Substitutions in an antibody Fv designed against FlhE

The target was the flagellar protein FlhE from Brenneria: MRKRFSGLDQYLHLPREVMALFLLFPVCGVQAEERSGSWSDEGKQWVLNQRGRPAVSPLFSVSEKLPQSARVTTVYWQYKLTRKALPSGLKVMLCTTIRCMDLRGGKGISQAFTGDWAGHDFYFSFSLPGKGAIKPPIRVLDSQLIVNYQY

The starting Fv, numbered sequentially along each chain, was: VH: QVQLVQSGAEVKKPGASVKVSCKASGYTFTDYYIHWVRQAPGQGLEWMGRIDLEYDEIKYAPRLQDRVTMTRDTSTSTVYMELSSLRSEDTAVYYCARDYFDLRPLPGGFEYWGQGTTVTVSS VL: DVVMTQSPLSLPVTLGQPASISCKSSQSLLLYKGKYLLNWFQQRPGQSPRRLIYKASNRDSGVPDRFSGSGSGTDFTLKISRVEAEDVGVYYCMQGNYQTVTFGQGTRLEIK

The predicted pose of the binder on its target:
């Protein structure tokens, strides 16, 4: 009876030995694509009004869920102060729960967070040394953060 | 209207210094960066450095950092670039250019350039 | 250090024909979601550079629509759809991330 398996006989490679050959074929053609993405947050405002105490910004957060495989490549940051000249001794940091980096000037690019999970919240920390009130208070305006990543 | 007007041509001997000025007008001087870019005869553009006039921060190109000094005079809206220990290879046209960088969709900088200042270094 | 590499360095073109200039960077120029810190400049003989294209693909006001910029990541292109006599000059790509600025070597466009 040459029915359904006459085609399998023609294939000869379908016996157990042929089945073993098929099982030996690698699972090919599926490579993880290198993907990139970015998120931004902006518009936070806060006030530095005391020397000797850091002024910490609101959190800068991604609006969508990111997989744990999303890893930071570069971070662009900026802020503006109501004061034209930076006060002597002003220390500005950009931070996550894992690390901080010192910032110079009012805008820049950082690779200090490269490899960290891109879904971390970021914040700025401003401090001036000494004691007492800062008069007039320094308001931080026009802040922006861009986090680039790959996964 | 935005203008960047540079000082006139200079002829210098090797080992001397040159100081080129760039006077800005038509905008709020302290809101922007000023960059310096030079171009040797028949050559491309070489970035020398920039000054952030808002936060008074300076960045020099690593190749020139030991010979270049940038300063400003806010009262005259003028930026200066001084290059010391001049060599014949420093013969070039020196440009200032205004930069504004914002992470939002604004066009950004290098829209406005000075007219250039020719510096000739010869024995 | 970001290295910018242009090709070709010399570009003779017949009037009315298209021209294409490539610029490659040693690092990604991504700013944010399809925006890249890549500018194109034209320098006519004896003049200061003039910006043509900012953020890879945005034409400046007063720049003819025959000029266009494209590209992403590390690879960028300036195209002139129909070259005119006034287009003679040297074209530069530039990266600027306000930490450093780097120019390509320049592409000299000439009419054959």
């Amino acid at each position: 009876m040459r029915k359904r398996f006459s085609g399998l006989d023609q294939y000869l490679h379908l016996p157990r030995e042929v089945m073993a050959l098929f099982l030996l074929f690698p699972v090919c053609g599926v490579q993880a694509e290198e993907r990139s993405g970015s998120w931004s947050d902006e518009g936070k405002q806060w006030v530095l009004n005391q020397r000797g105490r850091p002024a910490v910004s609101p959190l800068f957060s991604v609006s969508e869920k990111l997989p744990q495989s999303a890893r930071v490549t570069t971070v662009y940051w900026q802020y503006k102060l109501t004061r034209k000249a930076l006060p002597s001794g002003l220390k500005v940091m950009l931070c996550t729960t894992i690390r901080c980096m010192d910032l110079r000037g009012g805008k820049g690019i950082s690779q200090a967070f490269t490899g960290d999970w891109a879904g971390h919240d970021f914040y700025f920390s401003f401090s001036l040394p000494g004691k007492g009130a800062i008069k007039p208070p320094i308001r931080v305006l026009d802040s922006q953060l861009i986090v680039n990543y790959q996964y | 209207q935005v203008q960047l007007v540079q000082s006139g041509a200079e002829v210098k001997k090797p080992g001397a210094s040159v100081k080129v000025s760039c006077k800005a007008s038509g905008y709020t001087f302290t809101d922007y960066y000023i960059h310096w870019v030079r171009q040797a005869p028949g050559q491309g553009l070489e970035w020398m450095g920039r000054i952030d006039l808002e936060y008074d921060e300076i960045k020099y190109a690593p190749r020139l950092q030991d010979r270049v000094t940038m300063t400003r005079d806010t009262s005259t809206s003028t930026v200066y670039m001084e290059l010391s220990s001049l060599r014949s290879e420093d013969t070039a046209v020196y440009y200032c250019a205004r930069d504004y960088f914002d992470l939002r969709p604004l066009p950004g900088g290098f829209e406005y350039w000075g007219q250039g200042t020719t510096v000739t270094v010869s024995s | 250090d970001v290295v910018m590499t242009q090709s070709p360095l010399s570009l003779p073109v017949t009037l009315g024909q298209p021209a294409s200039i490539s610029c490659k960077s040693s690092q990604s120029l991504l700013l944010y979601k399809g925006k890249y810190l890549l500018n194109w400049f034209q320098q006519r003989p004896g003049q200061s550079p003039r910006r043509l294209i900012y953020k890879a693909s945005n034409r400046d006001s007063g720049v003819p629509d025959r000029f266009s910029g494209s590209g992403s990541g590390t690879d960028f292109t300036l195209k002139i759809s129909r070259v005119e006599a006034e287009d003679v000059g040297v074209y530069y790509c530039m990266q600027g991330n306000y930490q450093t600025v780097t120019f390509g070597q320049g592409t000299r466009l000439e009419i054959k």

All structures were predicted and all binding outcomes inferred from them; nothing was measured.

Design 1. The substitutions were heavy-chain leucine 103 to lysine, light-chain leucine 30 to aspartate and light-chain leucine 31 to tyrosine. Leu103 had rested against target Tyr76, Trp77, Gln78, Gln144 and Ile146, and both light-chain leucines had made backbone hydrogen bonds to target Asn148. The combination appeared to hurt predicted binding greatly. No reliable complex was obtained, possibly because charges replaced nonpolar packing residues. The starting Fv remained the working design, to be replaced only by an improvement.

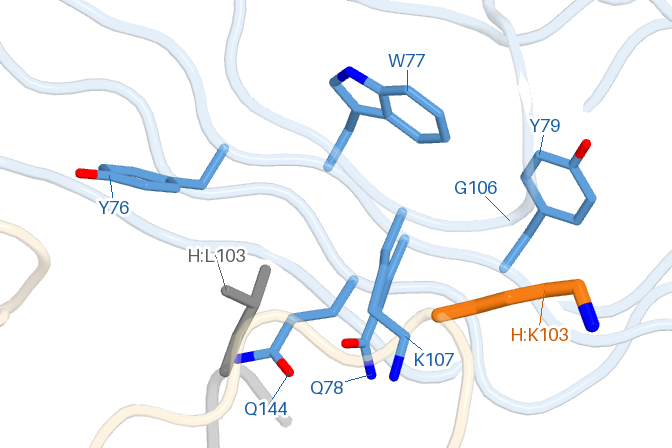
Heavy-chain leucine 103 (gray) to lysine (orange), overlaid on the earlier pose, with target Tyr76, Trp77, Gln78 and Gln144 (blue). These views use one predicted model apiece and draw its polar contacts as dashes; the description keeps to bonds found in a majority of the models.

Design 2. Heavy-chain glutamate 57 to tyrosine was paired with light-chain tyrosine 98 to threonine. Glu57 had grazed target Arg104 and Gly105, while Tyr98 had lain against target Lys107 and Gly108. With these substitutions, predicted binding fell sharply. The Fv could not be placed confidently. Threonine may have been too short to cover target Lys107, although neither change was isolated.

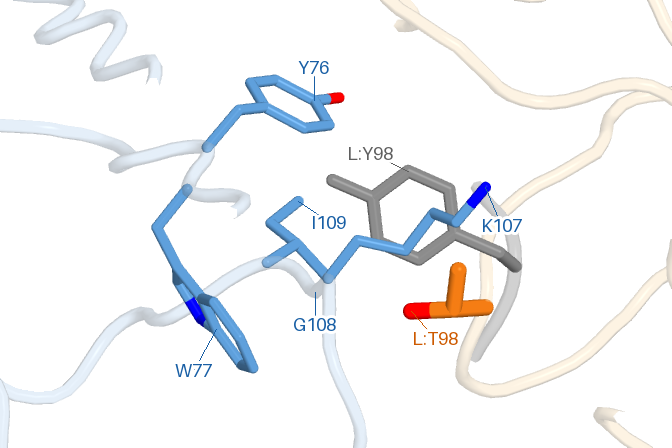
Light-chain tyrosine 98 to threonine, overlaid near target Lys107 and Gly108.

Design 3. This combined heavy-chain tyrosine 100 to valine with light-chain leucine 30 to aspartate and tyrosine 32 to arginine. Tyr100 had lacked steady contacts, Leu30 had met target Tyr76 and Asn148, and Tyr32 had covered target Ser38, Trp39, Ser40 and Ile146. The variant was predicted to bind more weakly than the working design. Its pose was uncertain, but the new charges plausibly suited these uncharged strand residues poorly.

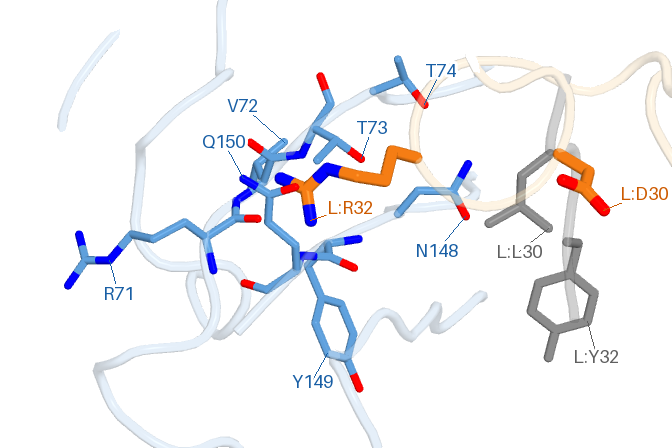
Light-chain tyrosine 32 to arginine and leucine 30 to aspartate, overlaid near target Thr74 and Asn148.

Design 4. Heavy-chain leucine 103 to isoleucine accompanied light-chain leucine 30 to serine and lysine 33 to serine. The original residues had touched the target's Tyr76 patch, Asn148 and Ser38, respectively. The computed effect was strongly unfavorable. No dependable pose emerged. Isoleucine branches nearer the backbone than leucine and serine offers little surface, so packing may have suffered at several sites.

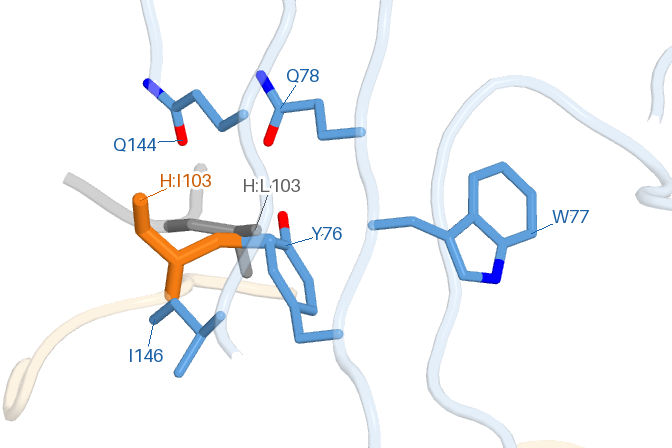
Heavy-chain leucine 103 to isoleucine, with target Tyr76, Gln78 and Ile146.

Design 5. Heavy-chain leucine 53 to phenylalanine and glutamate 54 to aspartate were combined with light-chain glutamine 99 to glutamate. Leu53 had made no steady contact, Glu54 had formed a salt bridge with target Lys80, and Gln99 had touched target Ile109. Together they greatly strengthened the predicted association, and this became the working design. Asp54 paired with target Lys84 instead, Phe53 brushed that lysine, and Glu99 kept the Ile109 contact. The shorter acid may have found a better partner, but its contribution was not separated.

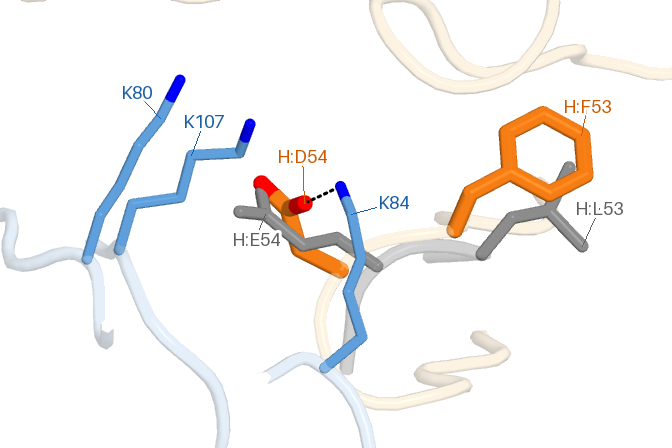
Heavy-chain glutamate 54 to aspartate and leucine 53 to phenylalanine, with target Lys80 and Lys84.

Design 6. Heavy-chain threonine 30 to aspartate and arginine 104 to phenylalanine joined light-chain tyrosine 32 to isoleucine. Thr30 had grazed target Lys84, Arg104 had paired with target Glu42, and Tyr32 had covered target Ser38 to Ser40 and Ile146. The set appeared to hurt modelled binding severely. Asp30 gained a backbone hydrogen bond to target Lys84, Phe104 met target Ser40, Glu42 and Gln144, and Ile32 kept only target Ile146. These contacts probably could not replace the salt bridge and the broad tyrosine ring.

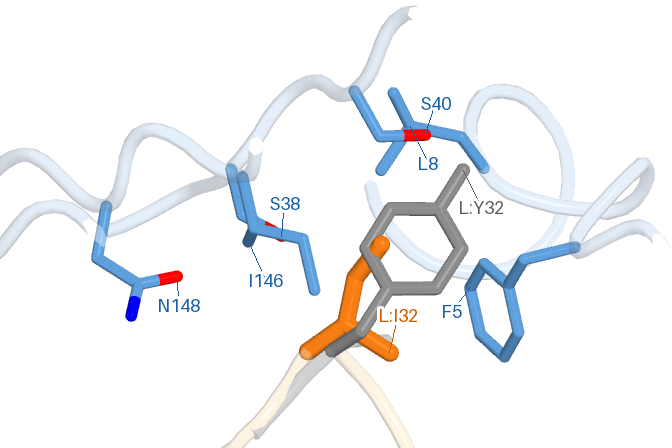
Light-chain tyrosine 32 to isoleucine, with the earlier binder overlaid, near target Ser38, Ser40 and Ile146.

Design 7. Heavy-chain arginine 104 to asparagine was paired with light-chain asparagine 97 to valine. Arg104 had engaged target Glu42 and Gln144, and Asn97 had touched target Ile109. When both were replaced, predicted binding dropped steeply. The pose was unresolved. As in design 6, losing a positive charge beside an acidic target residue was one possible cause.

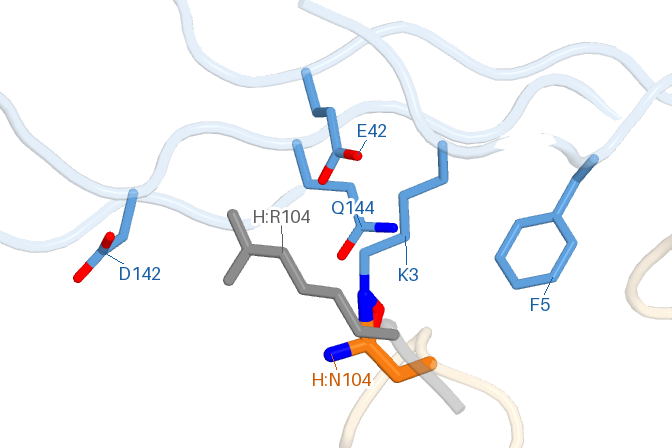
Heavy-chain arginine 104 to asparagine, with target Glu42, Asp142 and Gln144.

Design 8. Heavy-chain aspartate 54 to glutamate and tyrosine 55 to alanine accompanied light-chain tyrosine 98 to arginine. Asp54 had paired with target Lys84, Tyr55 had nestled beside target Leu81 and Leu86, and Tyr98 had covered target Lys107 and Gly108. This Fv was predicted to bind far more weakly than the working design. No reliable complex formed, perhaps because two rings were lost and arginine was placed beside a target lysine.

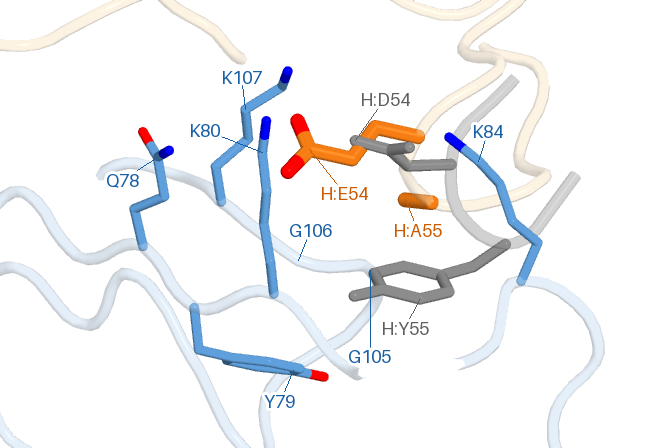
Heavy-chain tyrosine 55 to alanine and aspartate 54 to glutamate, overlaid near target Lys80, Lys84 and Gly106.

Design 9. Heavy-chain tyrosine 55 to glutamine was made alone. The tyrosine had hydrogen-bonded to the backbone of target Leu81 and packed among target Leu81, Lys84, Leu86 and Gly106. The computed effect was highly unfavorable. New contacts could not be assigned, but the result suggested that a hydrogen-bonding group without the ring was insufficient.

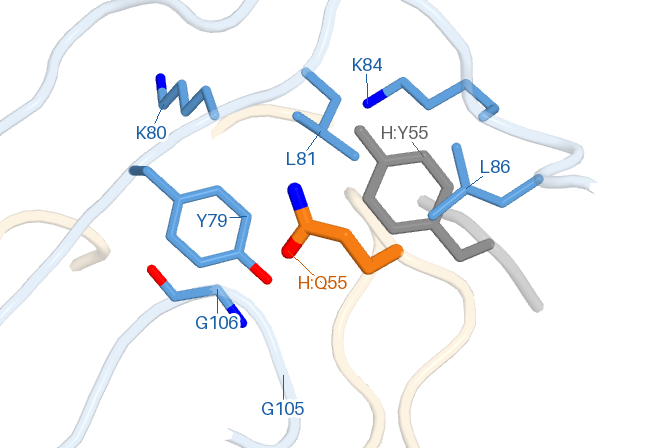
Heavy-chain tyrosine 55 to glutamine, with target Leu81, Lys84 and Leu86.

Design 10. Heavy-chain tyrosine 55 to aspartate altered the same contact with target Leu81 and Leu86. Relative to the working design, it greatly weakened the predicted association. The placement was again uncertain. A short carboxylate probably suited the leucines poorly, despite the nearby target Lys84.

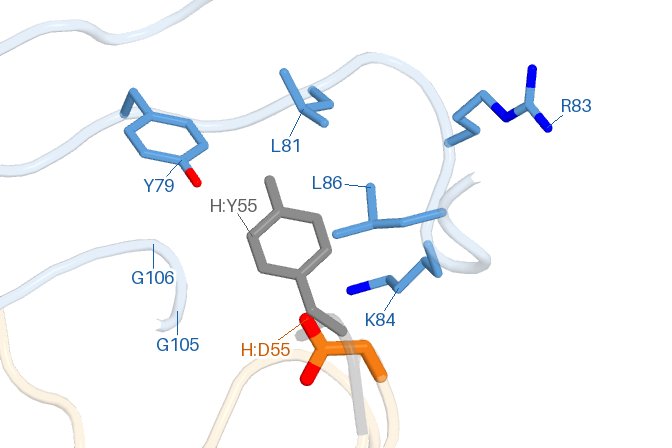
Heavy-chain tyrosine 55 to aspartate, overlaid near target Leu81, Lys84 and Leu86.

Design 11. Heavy-chain tyrosine 55 to methionine and light-chain tyrosine 98 to arginine replaced the rings beside target Leu81 and Lys107, respectively. The pair appeared very damaging to predicted binding. No trustworthy pose resulted. Methionine is hydrophobic but lacks tyrosine's flat face and hydroxyl, although the arginine could also have been responsible.

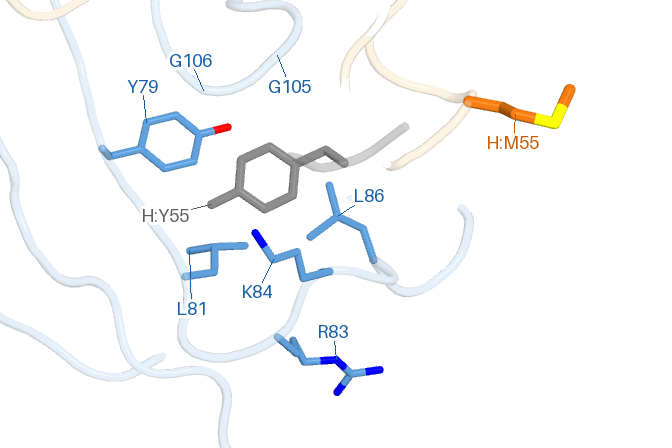
Heavy-chain tyrosine 55 to methionine, overlaid near target Leu81, Leu86 and Gly106.

Design 12. Heavy-chain aspartate 102 to leucine changed a residue that had hydrogen-bonded to target Gln144. With this single substitution, expected binding fell sharply. The complex could not be modelled confidently. Leucine's side chain cannot accept that bond, and it may also have unsettled the loop carrying heavy-chain Leu103.

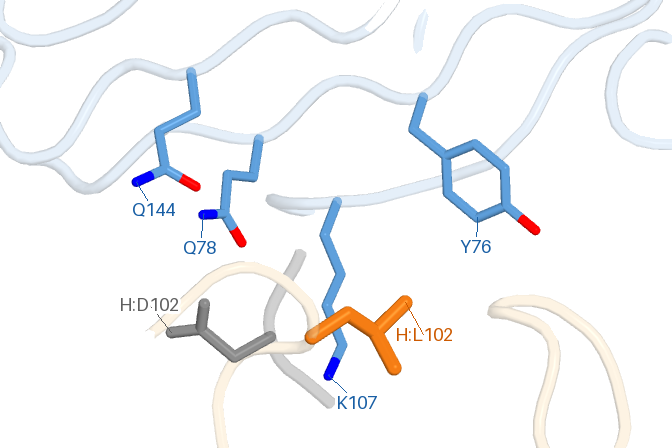
Heavy-chain aspartate 102 to leucine, with target Gln78, Lys107 and Gln144.

Design 13. Heavy-chain glycine 109 to glutamine was paired with light-chain glycine 96 to asparagine. Neither glycine, each in its chain's third hypervariable loop, had steadily contacted FlhE. The variant was predicted to bind more strongly and became the working design. Neither new residue made steady target contact, but light-chain Lys33 gained a backbone hydrogen bond to target Ser38. Replacing flexible glycines may have steadied the loops.

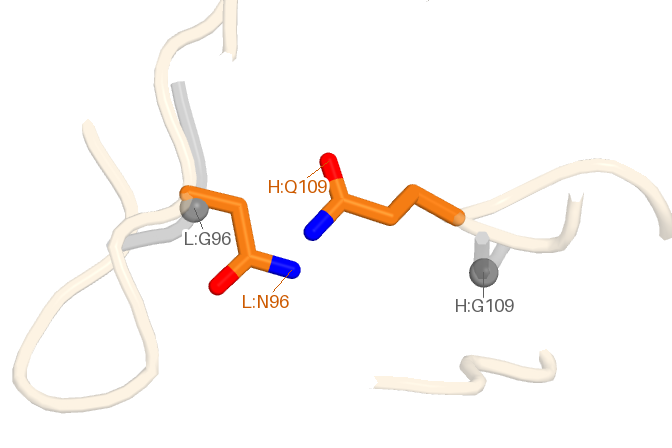
Heavy-chain glycine 109 to glutamine and light-chain glycine 96 to asparagine, with no target residue close enough to draw.

Design 14. The light-chain substitutions were leucine 30 to isoleucine and asparagine 97 to leucine, at positions touching target Asn148 and Ile109, respectively. Their predicted effect was strongly unfavorable. Both packing contacts persisted, but Ile30 lacked the backbone hydrogen bond to Asn148, and heavy-chain Leu103 lost target Trp77 and Ile146. The Fv may have shifted, at a cost that new light-chain contacts with target Ser36 and Ile109 did not offset.

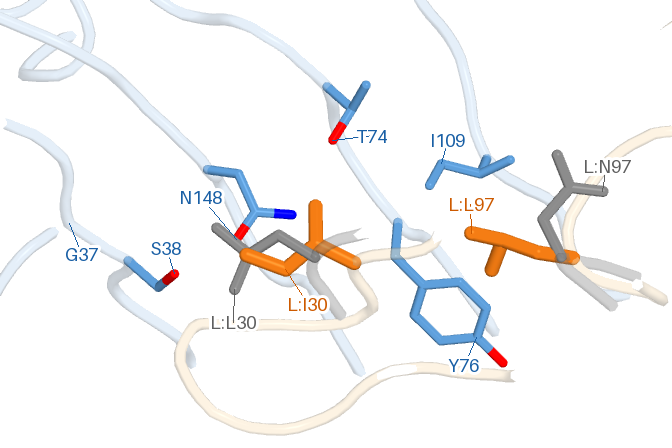
Light-chain leucine 30 to isoleucine and asparagine 97 to leucine, with target Tyr76, Ile109 and Asn148.

Design 15. Heavy-chain tyrosine 33 to alanine changed a residue that had hydrogen-bonded to target Lys107. It strengthened the predicted association and was carried into the working design. Ala33 made no steady contact, and light-chain Glu99 no longer touched target Ile109. The contacts did not explain the gain, although relief of crowding was conceivable.

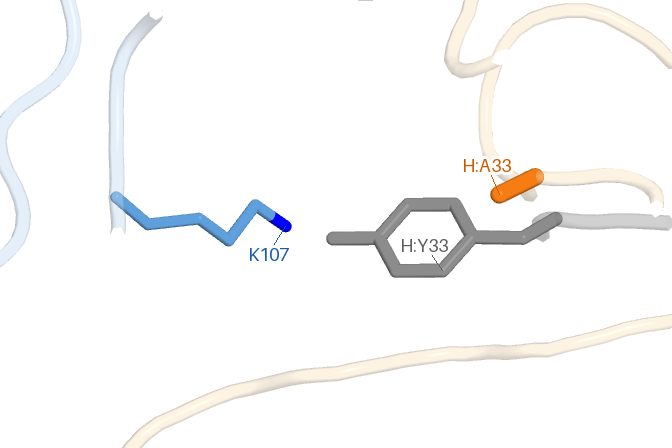
Heavy-chain tyrosine 33 to alanine, with target Lys107.

Design 16. The heavy-chain substitutions were tyrosine 55 to valine and aspartate 102 to glutamate. Tyr55 had contacted target Leu81, Lys84, Ala85, Leu86 and Gly106, and Asp102 had hydrogen-bonded to target Gln78. The pair appeared to hurt computed binding greatly. Val55 reached only Gly106, and Glu102 merely brushed target Gln78 and Gln144. Heavy-chain Leu103 lost its backbone bond to Gln78. These losses probably outweighed a new salt bridge between heavy-chain Asp54 and target Lys107.

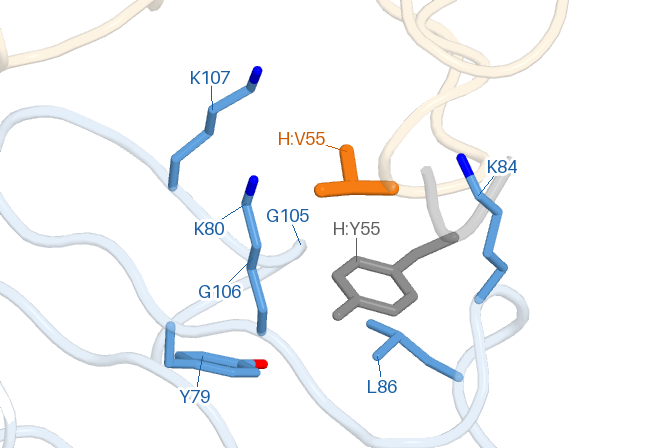
Heavy-chain tyrosine 55 to valine, with target Lys84, Leu86 and Gly106.

Design 15, which retained the substitutions of designs 5 and 13, was best overall and was predicted to bind far better than the starting Fv: VH: QVQLVQSGAEVKKPGASVKVSCKASGYTFTDYAIHWVRQAPGQGLEWMGRIDFDYDEIKYAPRLQDRVTMTRDTSTSTVYMELSSLRSEDTAVYYCARDYFDLRPLPGQFEYWGQGTTVTVSS VL: DVVMTQSPLSLPVTLGQPASISCKSSQSLLLYKGKYLLNWFQQRPGQSPRRLIYKASNRDSGVPDRFSGSGSGTDFTLKISRVEAEDVGVYYCMQNNYETVTFGQGTRLEIK

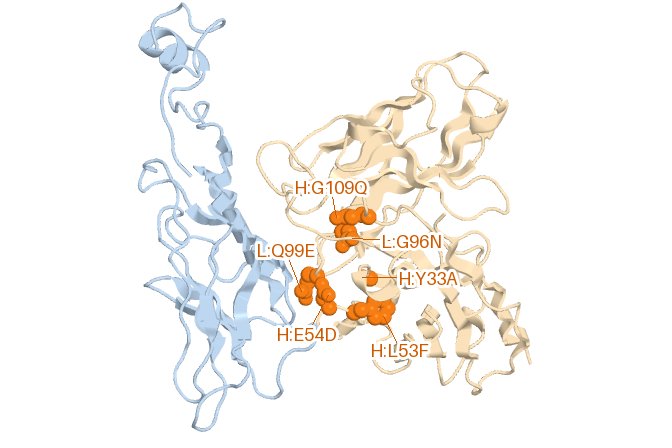
The final complex, with FlhE pale blue, the Fv pale orange and side chains differing from the start as orange spheres.

The predictions most clearly favored heavy-chain Tyr55, with its ring and hydroxyl by target Leu81 and Leu86, and heavy-chain Asp102, a short hydrogen-bond acceptor near target Gln78 and Gln144. Combined substitutions suggested preferences for heavy-chain Leu103 on the target's Tyr76 patch, heavy-chain Asp54 beside target Lys84, and heavy-chain Arg104 near target Glu42 or Asp142. They likewise supported light-chain Leu30 against target Asn148, and aromatic light-chain residues 32 and 98 over target Ser38 to Ser40 and Lys107, respectively. The predictions also favored a small heavy-chain residue 33 and the joint replacement of heavy-chain Gly109 and light-chain Gly96 with amide side chains. They disfavored designs that put charges, or side chains branched near the backbone, in place of the main packing leucines and tyrosines.